# Substitutions in an antibody Fv against a DUF433 protein

The target is a DUF433 domain-containing protein from Cyanophyceae: MAWSLPQLRDSVLGDRPVITGTRVSVQRVAAWYKMGLNAEAIVERMGNLNLAQVYAALTYYHANRAEIEGYLSN

The starting Fv, numbered sequentially along each chain: VH: DVQLVESGGGLVQPGGSRKLSCAASGFPFQYRSMHWVRQAPEKGLEWVAYINKNGSKIYYADTVKGRFTISRDNPKNTLFLQMTSLRSEDTAMYYCARTEVLDSAEVYVMDVWGAGTTVTVSS VL: DIQLTQSPASLAVSLGQRVTISCRASESVDDDNAKDLQWYQQKPGQPPKLLIYAASNLHSGVPARFSGSGSGTDFSLNIHPVEEDDIAMYFCQQFSSNGATFGGGTKLEIK

Predicted complex (target, then binder):
């Protein structure tokens, strides 16, 4: 039996990590998290994501903070 | 302040070569995709080239494909455009521009532009 | 390759009037609830500046008198009321999987 987890993909131009099956980037999820929303609150706000997808994005963010913080900085 | 400064323009003969530079400051350049866009005198904007953060994805306009090479030196915060086989129709102001992703990962914009550098191809 | 056709190529209006600039794409630019159509303003002697992204969203700091609309292949930039500061070239722009395209531009003047 293969275990299924939410996947990330490159965006169309290969610039940013994106939740597969959506147009939501890891950095967008990370921005809400940094504003103080937990995963459940992000799901409620985004409307088109489930908890597993939000946790996949936050997992990537925490494993790659320099990259994602680089996207978020001015 | 976030800033992009192009350099390396000037007068060049047809068939010649020229390398443009774009110096970036005020943001973590290594994480941002970049563009070159040009504008001929009294004309509109023409996109020229794109490079993502690590150079693994590069795209060119058909009008420059095979003649221009976009590259970057992330430790030096510098974007480059190597131009060869220059033609009179390459005469333009050349801008570098920073990519931003807004609303979603698929909405790309060019949010910061330099002041440009002029390349004139004339015999 | 998606081509963008702007109209009119130029126009002159009186202060306070409404301007509508059209951008037509050779193929649909709508995809998965995204509208990959941007508008840029270029004042004389300056580089372009982003006004509107994703057809209808104002970029930070852009006055509310600018608005965008459209979907599929037909898009519009609206300016109302027109002010002297709006003298500029206006360009629509899209991204595709292998590049970008600008419209031919529209020159706005105040008469």
């Amino acid at each position: 039996m293969a275990w299924s987890l939410p996947q990330l993909r490159d965006s169309v131009l290969g610039d940013r990590p994106v939740i597969t099956g959506t147009r939501v980037s890891v950095q967008r999820v990370a921005a809400w998290y940094k504003m103080g929303l937990n995963a459940e609150a992000i799901v409620e706000r985004m409307g088109n994501l489930n908890l597993a997808q939000v946790y996949a994005a936050l997992t990537y963010y925490h494993a790659n903070r320099a990259e994602i913080e680089g996207y978020l900085s001015n | 302040d976030v800033q992009l400064v192009e350099s390396g323009g000037g007068l060049v003969q047809p068939g010649g070569s020229r390398k443009l530079s774009c110096a970036a400051s005020g943001f973590p350049f290594q994480y941002r995709s970049m563009h070159w866009v040009r504008q001929a005198p009294e004309k509109g904007l023409e996109w020229v080239a794109y490079i993502n953060k690590n150079g693994s994805k590069i795209y060119y306009a058909d009008t420059v494909k095979g003649r221009f090479t976009i590259s970057r030196d992330n430790p030096k915060n510098t974007l480059f455009l190597q131009m060869t086989s220059l033609r009179s129709e390459d005469t333009a102001m050349y801008y570098c521009a920073r990519t931003e992703v807004l609303d979603s990962a698929e909405v790309y914009v060019m949010d910061v532009w330099g002041a440009g550098t002029t390349v004139t191809v004339s015999s | 390759d998606i081509q963008l056709t702007q109209s009119p190529a130029s126009l002159a209006v009186s202060l306070g009037q409404r301007v509508t600039i059209s951008c037509r794409a050779s193929e649909s630019v709508d995809d998965d609830n995204a509208k990959d159509l941007q508008w840029y303003q270029q004042k004389p002697g300056q580089p372009p500046k982003l006004l509107i992204y994703a057809a209808s969203n104002l970029h930070s700091g852009v006055p509310a008198r600018f608005s965008g609309s459209g979907s599929g292949t037909d898009f519009s930039l609206n300016i109302h009321p027109v002010e002297e500061d709006d003298i500029a070239m206006y360009f629509c722009q899209q991204f595709s999987s292998n590049g970008a395209t600008f419209g031919g531009g529209t020159k706005l003047e105040i008469k």

None of these binders was made or assayed; all structures and binding effects are predictions.

## Round 1: heavy-chain Y31V and Y50K

Heavy-chain Tyr31 lies against the target helix at Ala66, Glu67, Gly70 and Tyr71, while Tyr50 covers target Leu13 and hydrogen-bonds to its backbone. With both substitutions, the complex is predicted to be less stable, so the starting design remains the template. No reliable pose emerges, but losing the broad aromatic surfaces is a plausible cause.

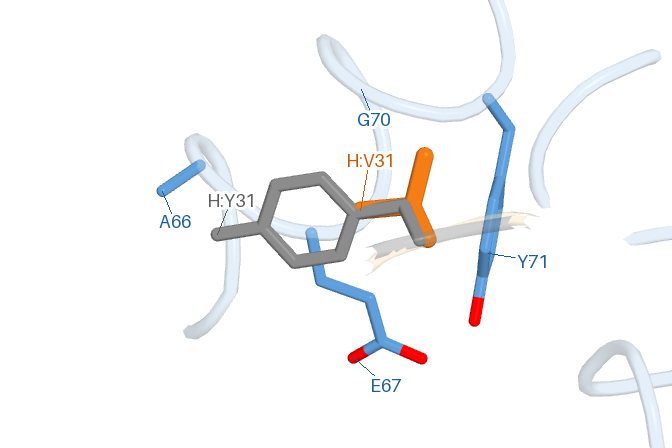
Heavy-chain Y31V overlaid on the template pose (old side chain gray, new orange), with target Ala66, Glu67, Gly70 and Tyr71 in blue. These views use one predicted model apiece and draw its polar contacts as dashes; some don't hold up in repeat predictions, and the text doesn't count them.

## Round 2: heavy-chain Y31R, S33N and K57V

Heavy-chain Tyr31 rests on the helix, Ser33 hydrogen-bonds to target Asp15, and Lys57 touches target Gly14. This form is expected to grip less tightly than the template. Its placement is uncertain, leaving the responsible substitution unknown.

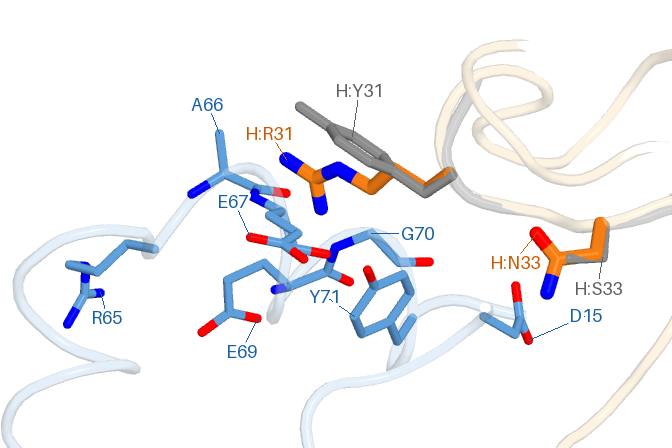
Heavy-chain Y31R and S33N overlaid on the template pose, near target Asp15 and Tyr71.

## Round 3: heavy-chain Y31L, R32S and S33K

Between those same Tyr31 and Ser33 contacts, heavy-chain Arg32 sits near the like charge of target Arg16. The substitutions seem to hurt predicted binding. No dependable pose results; any relief of repulsion is presumably outweighed by other losses.

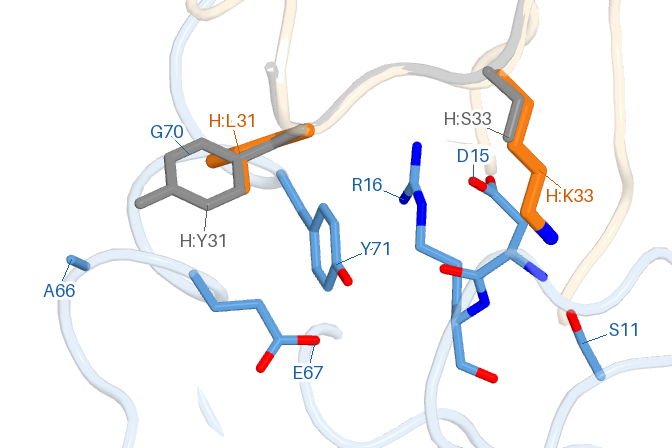
Heavy-chain Y31L and S33K overlaid on the template pose, near target Asp15, Arg16 and Tyr71.

## Round 4: heavy-chain T99N and V101L, light-chain D32H

Heavy-chain Thr99 has no steady partner, Val101 leans on target Arg16, and light-chain Asp32 meets target Arg23. With these substitutions, the target is predicted to be held far more tightly, and this becomes the template.

Asn99 hydrogen-bonds to target Asp15, while Leu101 and His32 keep their predecessors' partners. Heavy-chain Arg32 gains bonds to the target backbone at Tyr71 and Ser73. An amide donating to a carboxylate plausibly helps, though no substitution is isolated.

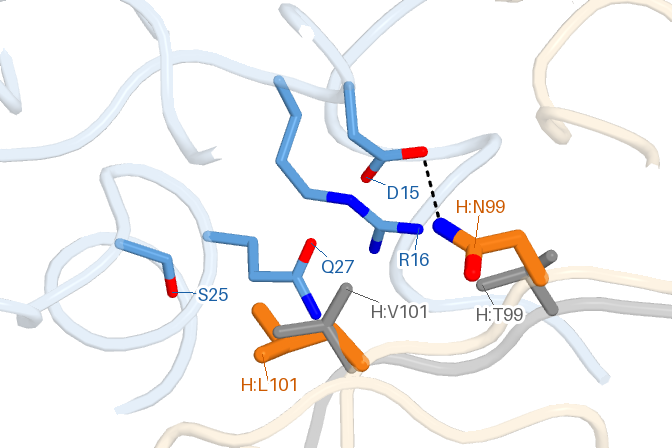
Heavy-chain V101L and T99N with target Asp15 and Arg16.

## Round 5: heavy-chain Y50G, R98E and D103Y

Heavy-chain Tyr50 holds target Leu13, Arg98 bonds to the backbone of target Asn74, and Asp103 bonds to target Ser25 and Gln27. So altered, the binder is expected to attach far less firmly.

All those hydrogen bonds disappear, and Gly50 only grazes Leu13. Tyr103 spreads over target Gln27, Arg28, Ala31 and Leu72, but added packing apparently cannot repay the losses.

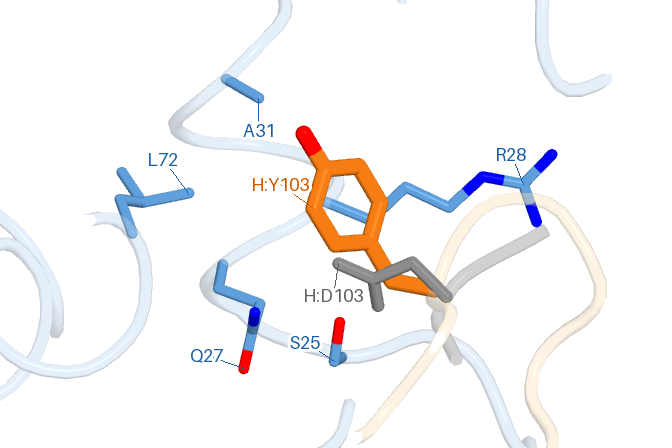
Heavy-chain D103Y with target Ser25, Gln27, Arg28, Ala31 and Leu72.

## Round 6: heavy-chain R32Q, E100M and S104Q, light-chain D31W

Heavy-chain Arg32 bonds to the target backbone around Tyr71, and Ser104 brushes target Arg28. Heavy-chain Glu100 and light-chain Asp31 form salt bridges with target Arg16 and Arg23, respectively. Predicted recognition is much poorer in this variant. It cannot be placed reliably, perhaps because both target arginines lose acidic partners.

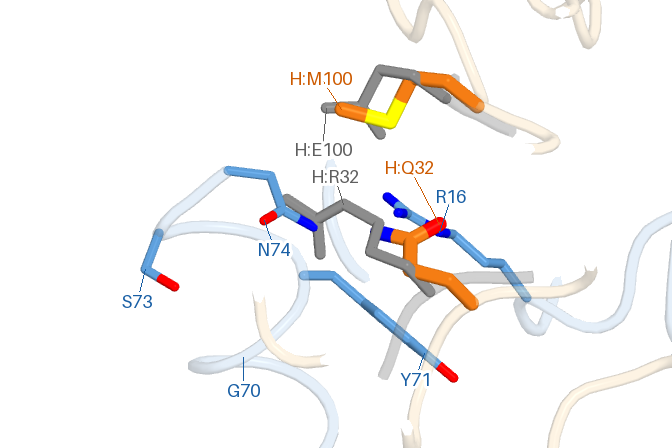
Heavy-chain R32Q and E100M with target Arg16, Tyr71 and Ser73.

## Round 7: heavy-chain F27V and K57I, light-chain D31T

Heavy-chain Phe27 skims target Asn74, Lys57 rests on target Leu13, and light-chain Asp31 pairs with target Arg23. Given these substitutions, the modelled complex is much less stable. Val27 and Ile57 make no lasting contact and Thr31 hardly reaches Arg23, so the lost salt bridge probably contributes.

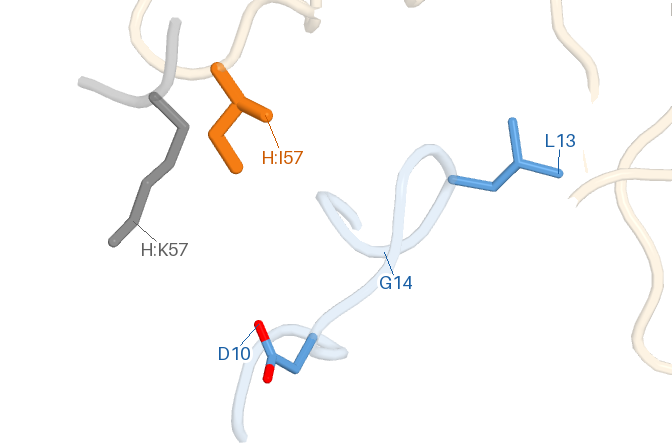
Heavy-chain K57I with target Asp10, Leu13 and Gly14.

## Round 8: light-chain H32L and A34V

Light-chain His32 and Ala34 both lie against target Arg23. The new form is predicted to grip more tightly and becomes the template.

Leu32 extends across target Gly21, Thr22 and Arg23, Val34 stays on Arg23, and light-chain Asp36 gains a salt bridge to it. Aliphatic side chains probably suit the arginine's hydrocarbon stem, leaving its charged tip to nearby acids.

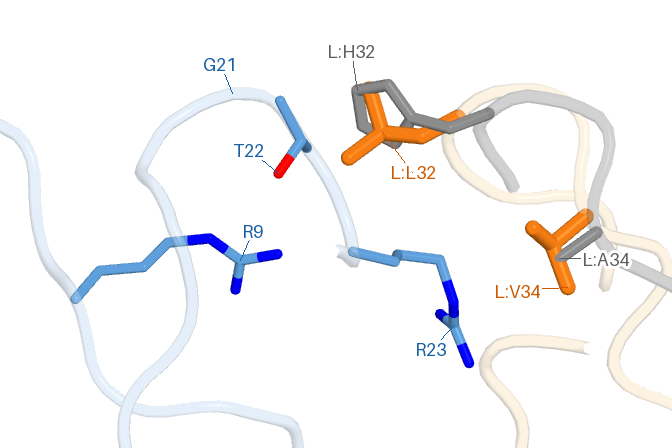
Light-chain H32L and A34V with target Gly21, Thr22 and Arg23.

## Round 9: heavy-chain S33R, D103E and S104E

Heavy-chain Ser33 bonds to target Asp15, Asp103 bonds to target Ser25 and Gln27, and Ser104 just reaches target Arg28. The combination seems to hurt predicted binding badly. There is no trustworthy pose, but longer side chains may not fit where Ser33 and Asp103 bond at short range.

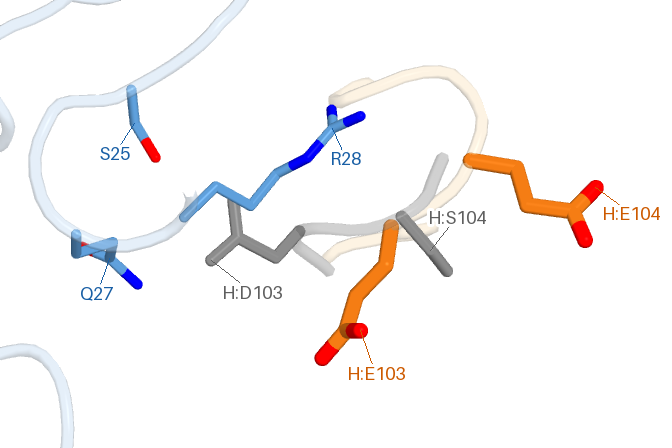
Heavy-chain D103E and S104E with target Ser25, Gln27 and Arg28.

## Round 10: heavy-chain S104N, light-chain D36E

Heavy-chain Ser104 grazes target Arg28, and light-chain Asp36 pairs with target Arg23. Should both change, the target is expected to be held more weakly.

The new residues keep those contacts, yet heavy-chain Ser33, Tyr50 and Asn52 lose hydrogen bonds along target Leu13 to Asp15. The local contacts do not explain this.

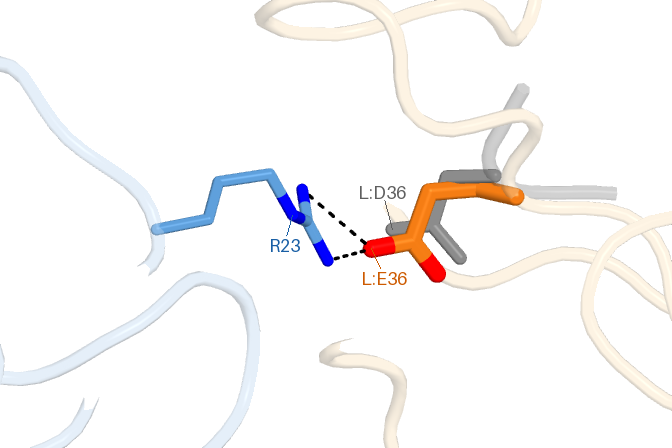
Light-chain D36E with target Arg23.

## Round 11: heavy-chain Y31S and D103Y, light-chain L32W and G99L

Heavy-chain Tyr31 covers the target helix and Asp103 bonds to target Ser25 and Gln27. Light-chain Leu32 spans target Gly21 to Arg23, while Gly99 skims target Leu13. Carrying these substitutions, the binder is predicted to attach much less firmly. No clear pose appears; lost helix packing and crowding elsewhere could both contribute.

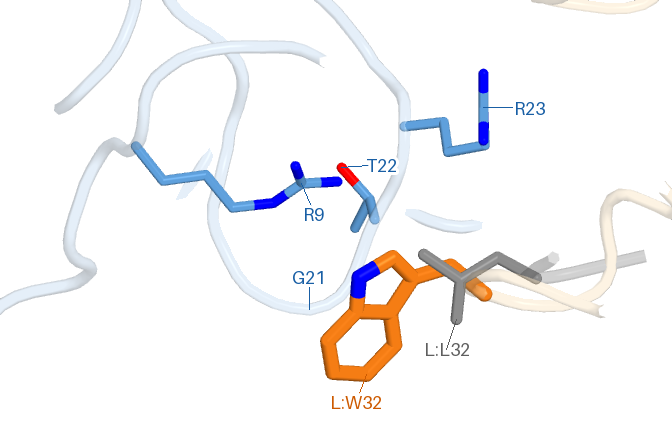
Light-chain L32W with target Gly21, Thr22 and Arg23.

## Round 12: heavy-chain P28D, Y50L and N99I

Heavy-chain Pro28 brushes target Gly70 and Ser73, Tyr50 holds target Leu13, and Asn99 bonds to target Asp15. Computed recognition is far poorer here.

Asp28 finds no steady partner, Leu50 scarcely meets Leu13, and Ile99 trades the Asp15 bond for contact with Leu13. The likely trouble is that aliphatic side chains cannot supply the hydrogen bonds.

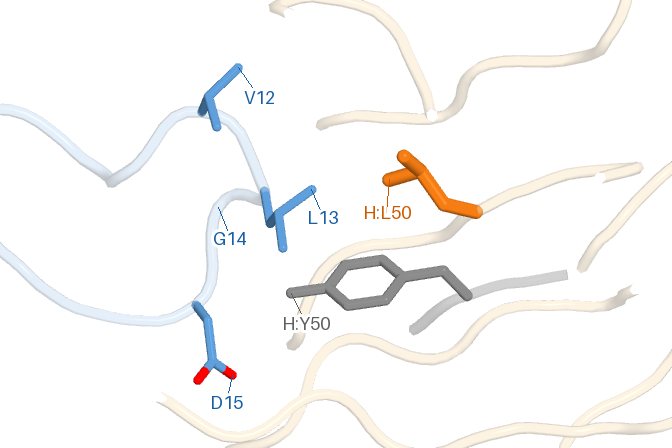
Heavy-chain Y50L with target Val12 through Asp15.

## Round 13: heavy-chain Y50R and Y59R, light-chain L32Q

Both heavy-chain tyrosines press against target Leu13, and light-chain Leu32 covers target Gly21 to Arg23. Assuming these substitutions, the predicted complex is far less stable.

Arg50 touches Leu13 without the backbone bond, Arg59 disengages, and Gln32 keeps only Arg23. Charged groups probably make poor surroundings for the target leucine.

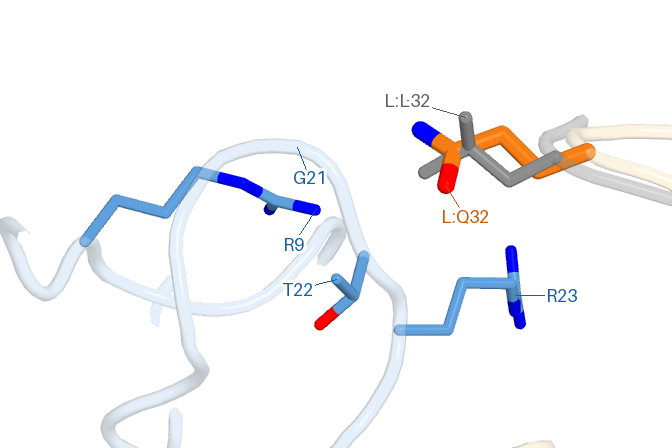
Light-chain L32Q with target Gly21, Thr22 and Arg23.

## Round 14: heavy-chain Y50N, E106L and V107T, light-chain F95N

Heavy-chain Tyr50 and light-chain Phe95 contact target Leu13. Heavy-chain Glu106 pairs with target Arg28 and lies on target Arg23, which heavy-chain Val107 brushes. This form is modelled as gripping much less tightly.

Asn95 retains Leu13 and Thr107 changes little, but Asn50 loses contact. Leu106 keeps Arg23 and reaches target Val18 while giving up the salt bridge. The losses at 50 and 106 plausibly dominate.

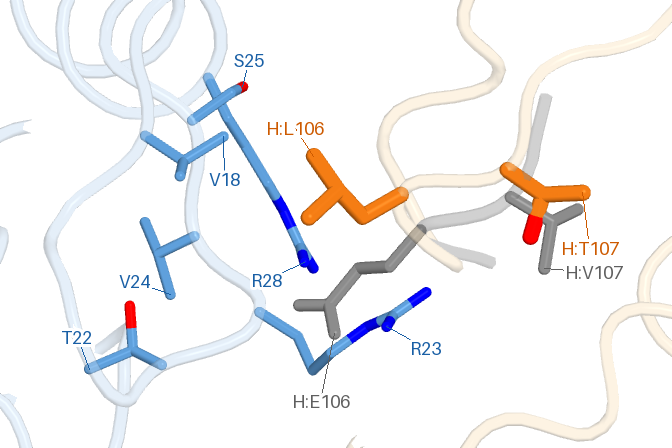
Heavy-chain E106L and V107T with target Val18, Arg23 and Arg28.

## Round 15: heavy-chain Y31I and K57H, light-chain D31Y

Heavy-chain Tyr31 lies on the helix, Lys57 now only skirts target Asp10, Leu13 and Gly14, and light-chain Asp31 pairs with target Arg23. These substitutions appear very damaging to predicted binding.

Ile31 stays on the helix but misses target Ala66, and His57 meets Leu13 and Gly14. Light-chain Tyr31 touches Arg23 without balancing its charge. That may explain the drop, along with backbone bonds lost by heavy-chain Arg32.

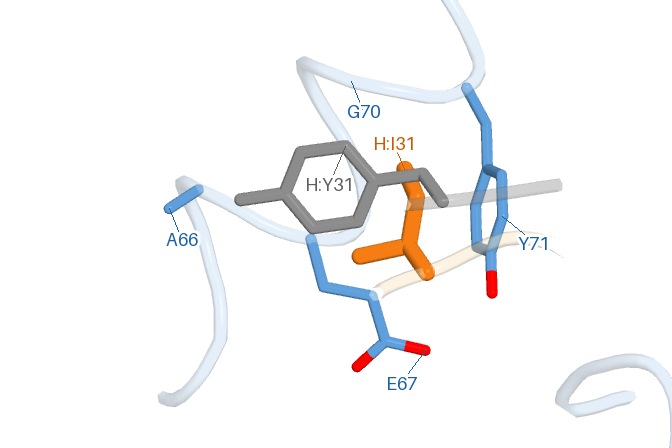
Heavy-chain Y31I with target Ala66, Glu67, Gly70 and Tyr71.

## Round 16: heavy-chain P28A and L101V

Heavy-chain Pro28 lightly touches target Gly70 and Ser73, and Leu101 rests on target Arg16. Should this pair be adopted, the predicted hold is far weaker.

Ala28 only grazes target Asn74, Val101 hardly reaches Arg16, and heavy-chain Tyr31 loses some helix contact. Leucine's extra reach may matter, consistent with round 4, although P28A could share the blame.

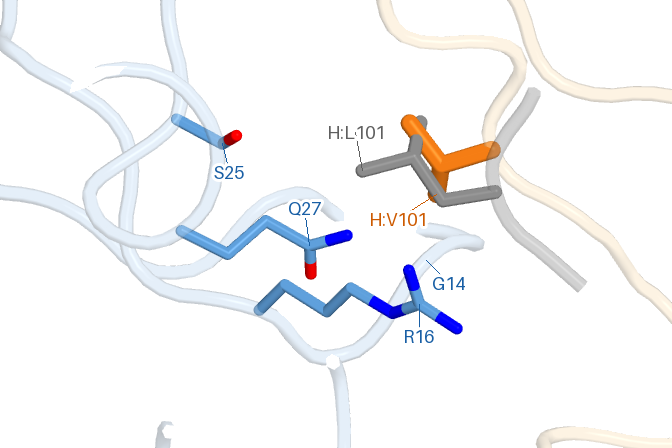
Heavy-chain L101V with target Arg16, Ser25 and Gln27.

## Round 17: heavy-chain P28N, S104E and Y108L, light-chain F95L

Heavy-chain Pro28 and Ser104 make marginal contacts, whereas Tyr108 bonds to target Ser11 and Asp15 and touches target Val12 and Arg16. Light-chain Phe95 meets target Leu13. Carrying these substitutions, the binder is predicted to attach more firmly and becomes the template.

Asn28 bonds to target Ser73 and, backbone to backbone, to target Asn74. Glu104 forms a salt bridge with target Arg28, and Leu95 covers Val12 and Leu13. Leu108 keeps only packing against Asp15, so the gains apparently outweigh the tyrosine's lost bonds. S104E also featured in round 9, suggesting its companions caused that decline.

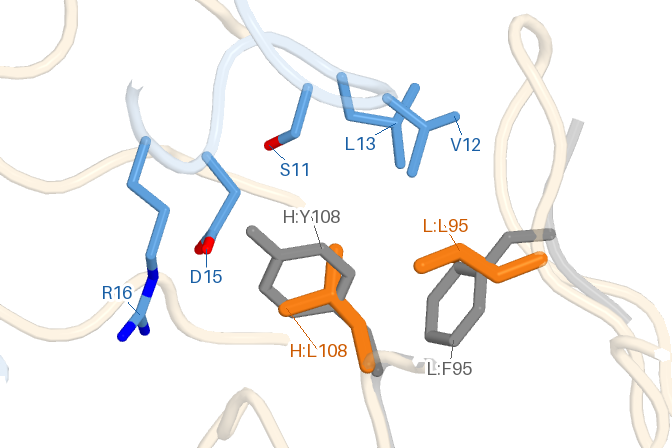
Heavy-chain Y108L and light-chain F95L with target Val12, Leu13 and Asp15.

## Round 18: heavy-chain Y50H, K53I and L101N, light-chain G99N

Heavy-chain Tyr50 holds target Leu13, which light-chain Gly99 brushes. Heavy-chain Lys53 pairs with target Glu67, and Leu101 lies on target Arg16. Predicted recognition is much poorer in this variant.

His50, Asn101 and light-chain Asn99 preserve the old contacts, but Ile53 keeps only target Tyr71, and heavy-chain Asn28 loses its bonds. The missing Glu67 salt bridge is a likely contributor.

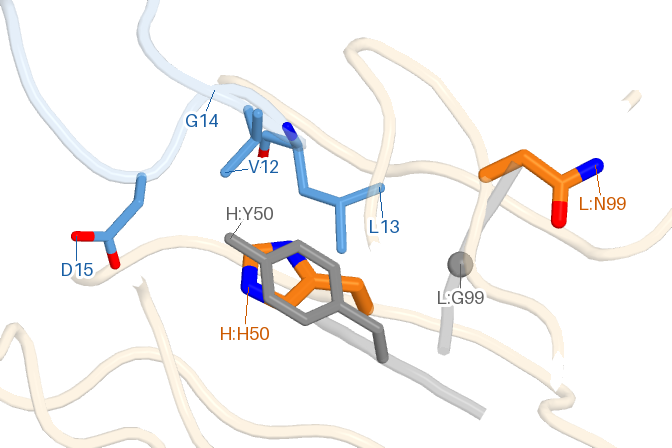
Heavy-chain Y50H and light-chain G99N with target Val12 through Asp15.

## The resulting design

The round 17 template is the best overall, with far better predicted binding than the start. It carries heavy-chain P28N, T99N, V101L, S104E and Y108L, and light-chain D32L, A34V and F95L.

Its sequence: VH: DVQLVESGGGLVQPGGSRKLSCAASGFNFQYRSMHWVRQAPEKGLEWVAYINKNGSKIYYADTVKGRFTISRDNPKNTLFLQMTSLRSEDTAMYYCARNELLDEAEVLVMDVWGAGTTVTVSS VL: DIQLTQSPASLAVSLGQRVTISCRASESVDDLNVKDLQWYQQKPGQPPKLLIYAASNLHSGVPARFSGSGSGTDFSLNIHPVEEDDIAMYFCQQLSSNGATFGGGTKLEIK

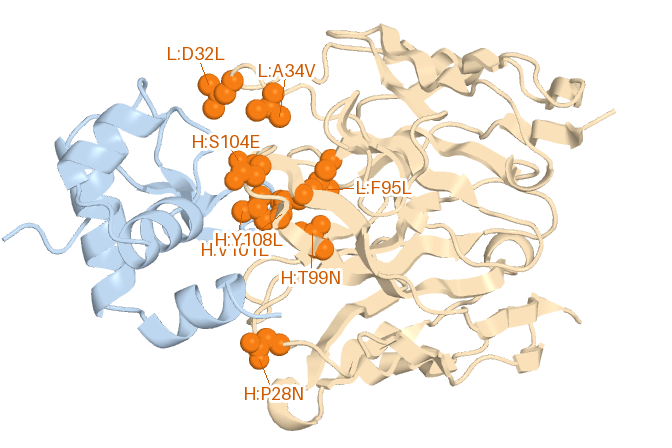
The final complex, target pale blue and binder pale orange, with side chains changed from the start as orange spheres.

The predictions favor meeting the target's arginines with acids and aliphatic packing. Target Arg16 takes heavy-chain Glu100 and Leu101, and target Arg28 takes heavy-chain Glu104 and Glu106. Target Arg23 takes light-chain Asp31 and Asp36 alongside Leu32 and Val34.

They also favor compact hydrogen-bonding groups: heavy-chain Ser33 and Asn99 for target Asp15, heavy-chain Asp103 for target Ser25 and Gln27, and heavy-chain Asn28 for target Ser73. Target Leu13 suits the rings of heavy-chain Tyr50 and Tyr59 together with light-chain Leu95, while the helix around target Tyr71 suits heavy-chain Tyr31, Arg32 and Lys53.

Because substitutions always came in groups, these assignments are inferences. Still, the predictions consistently disfavor variants that replace heavy-chain Tyr31 or Tyr50, enlarge heavy-chain Ser33 or Asp103, or neutralize a salt-bridging side chain.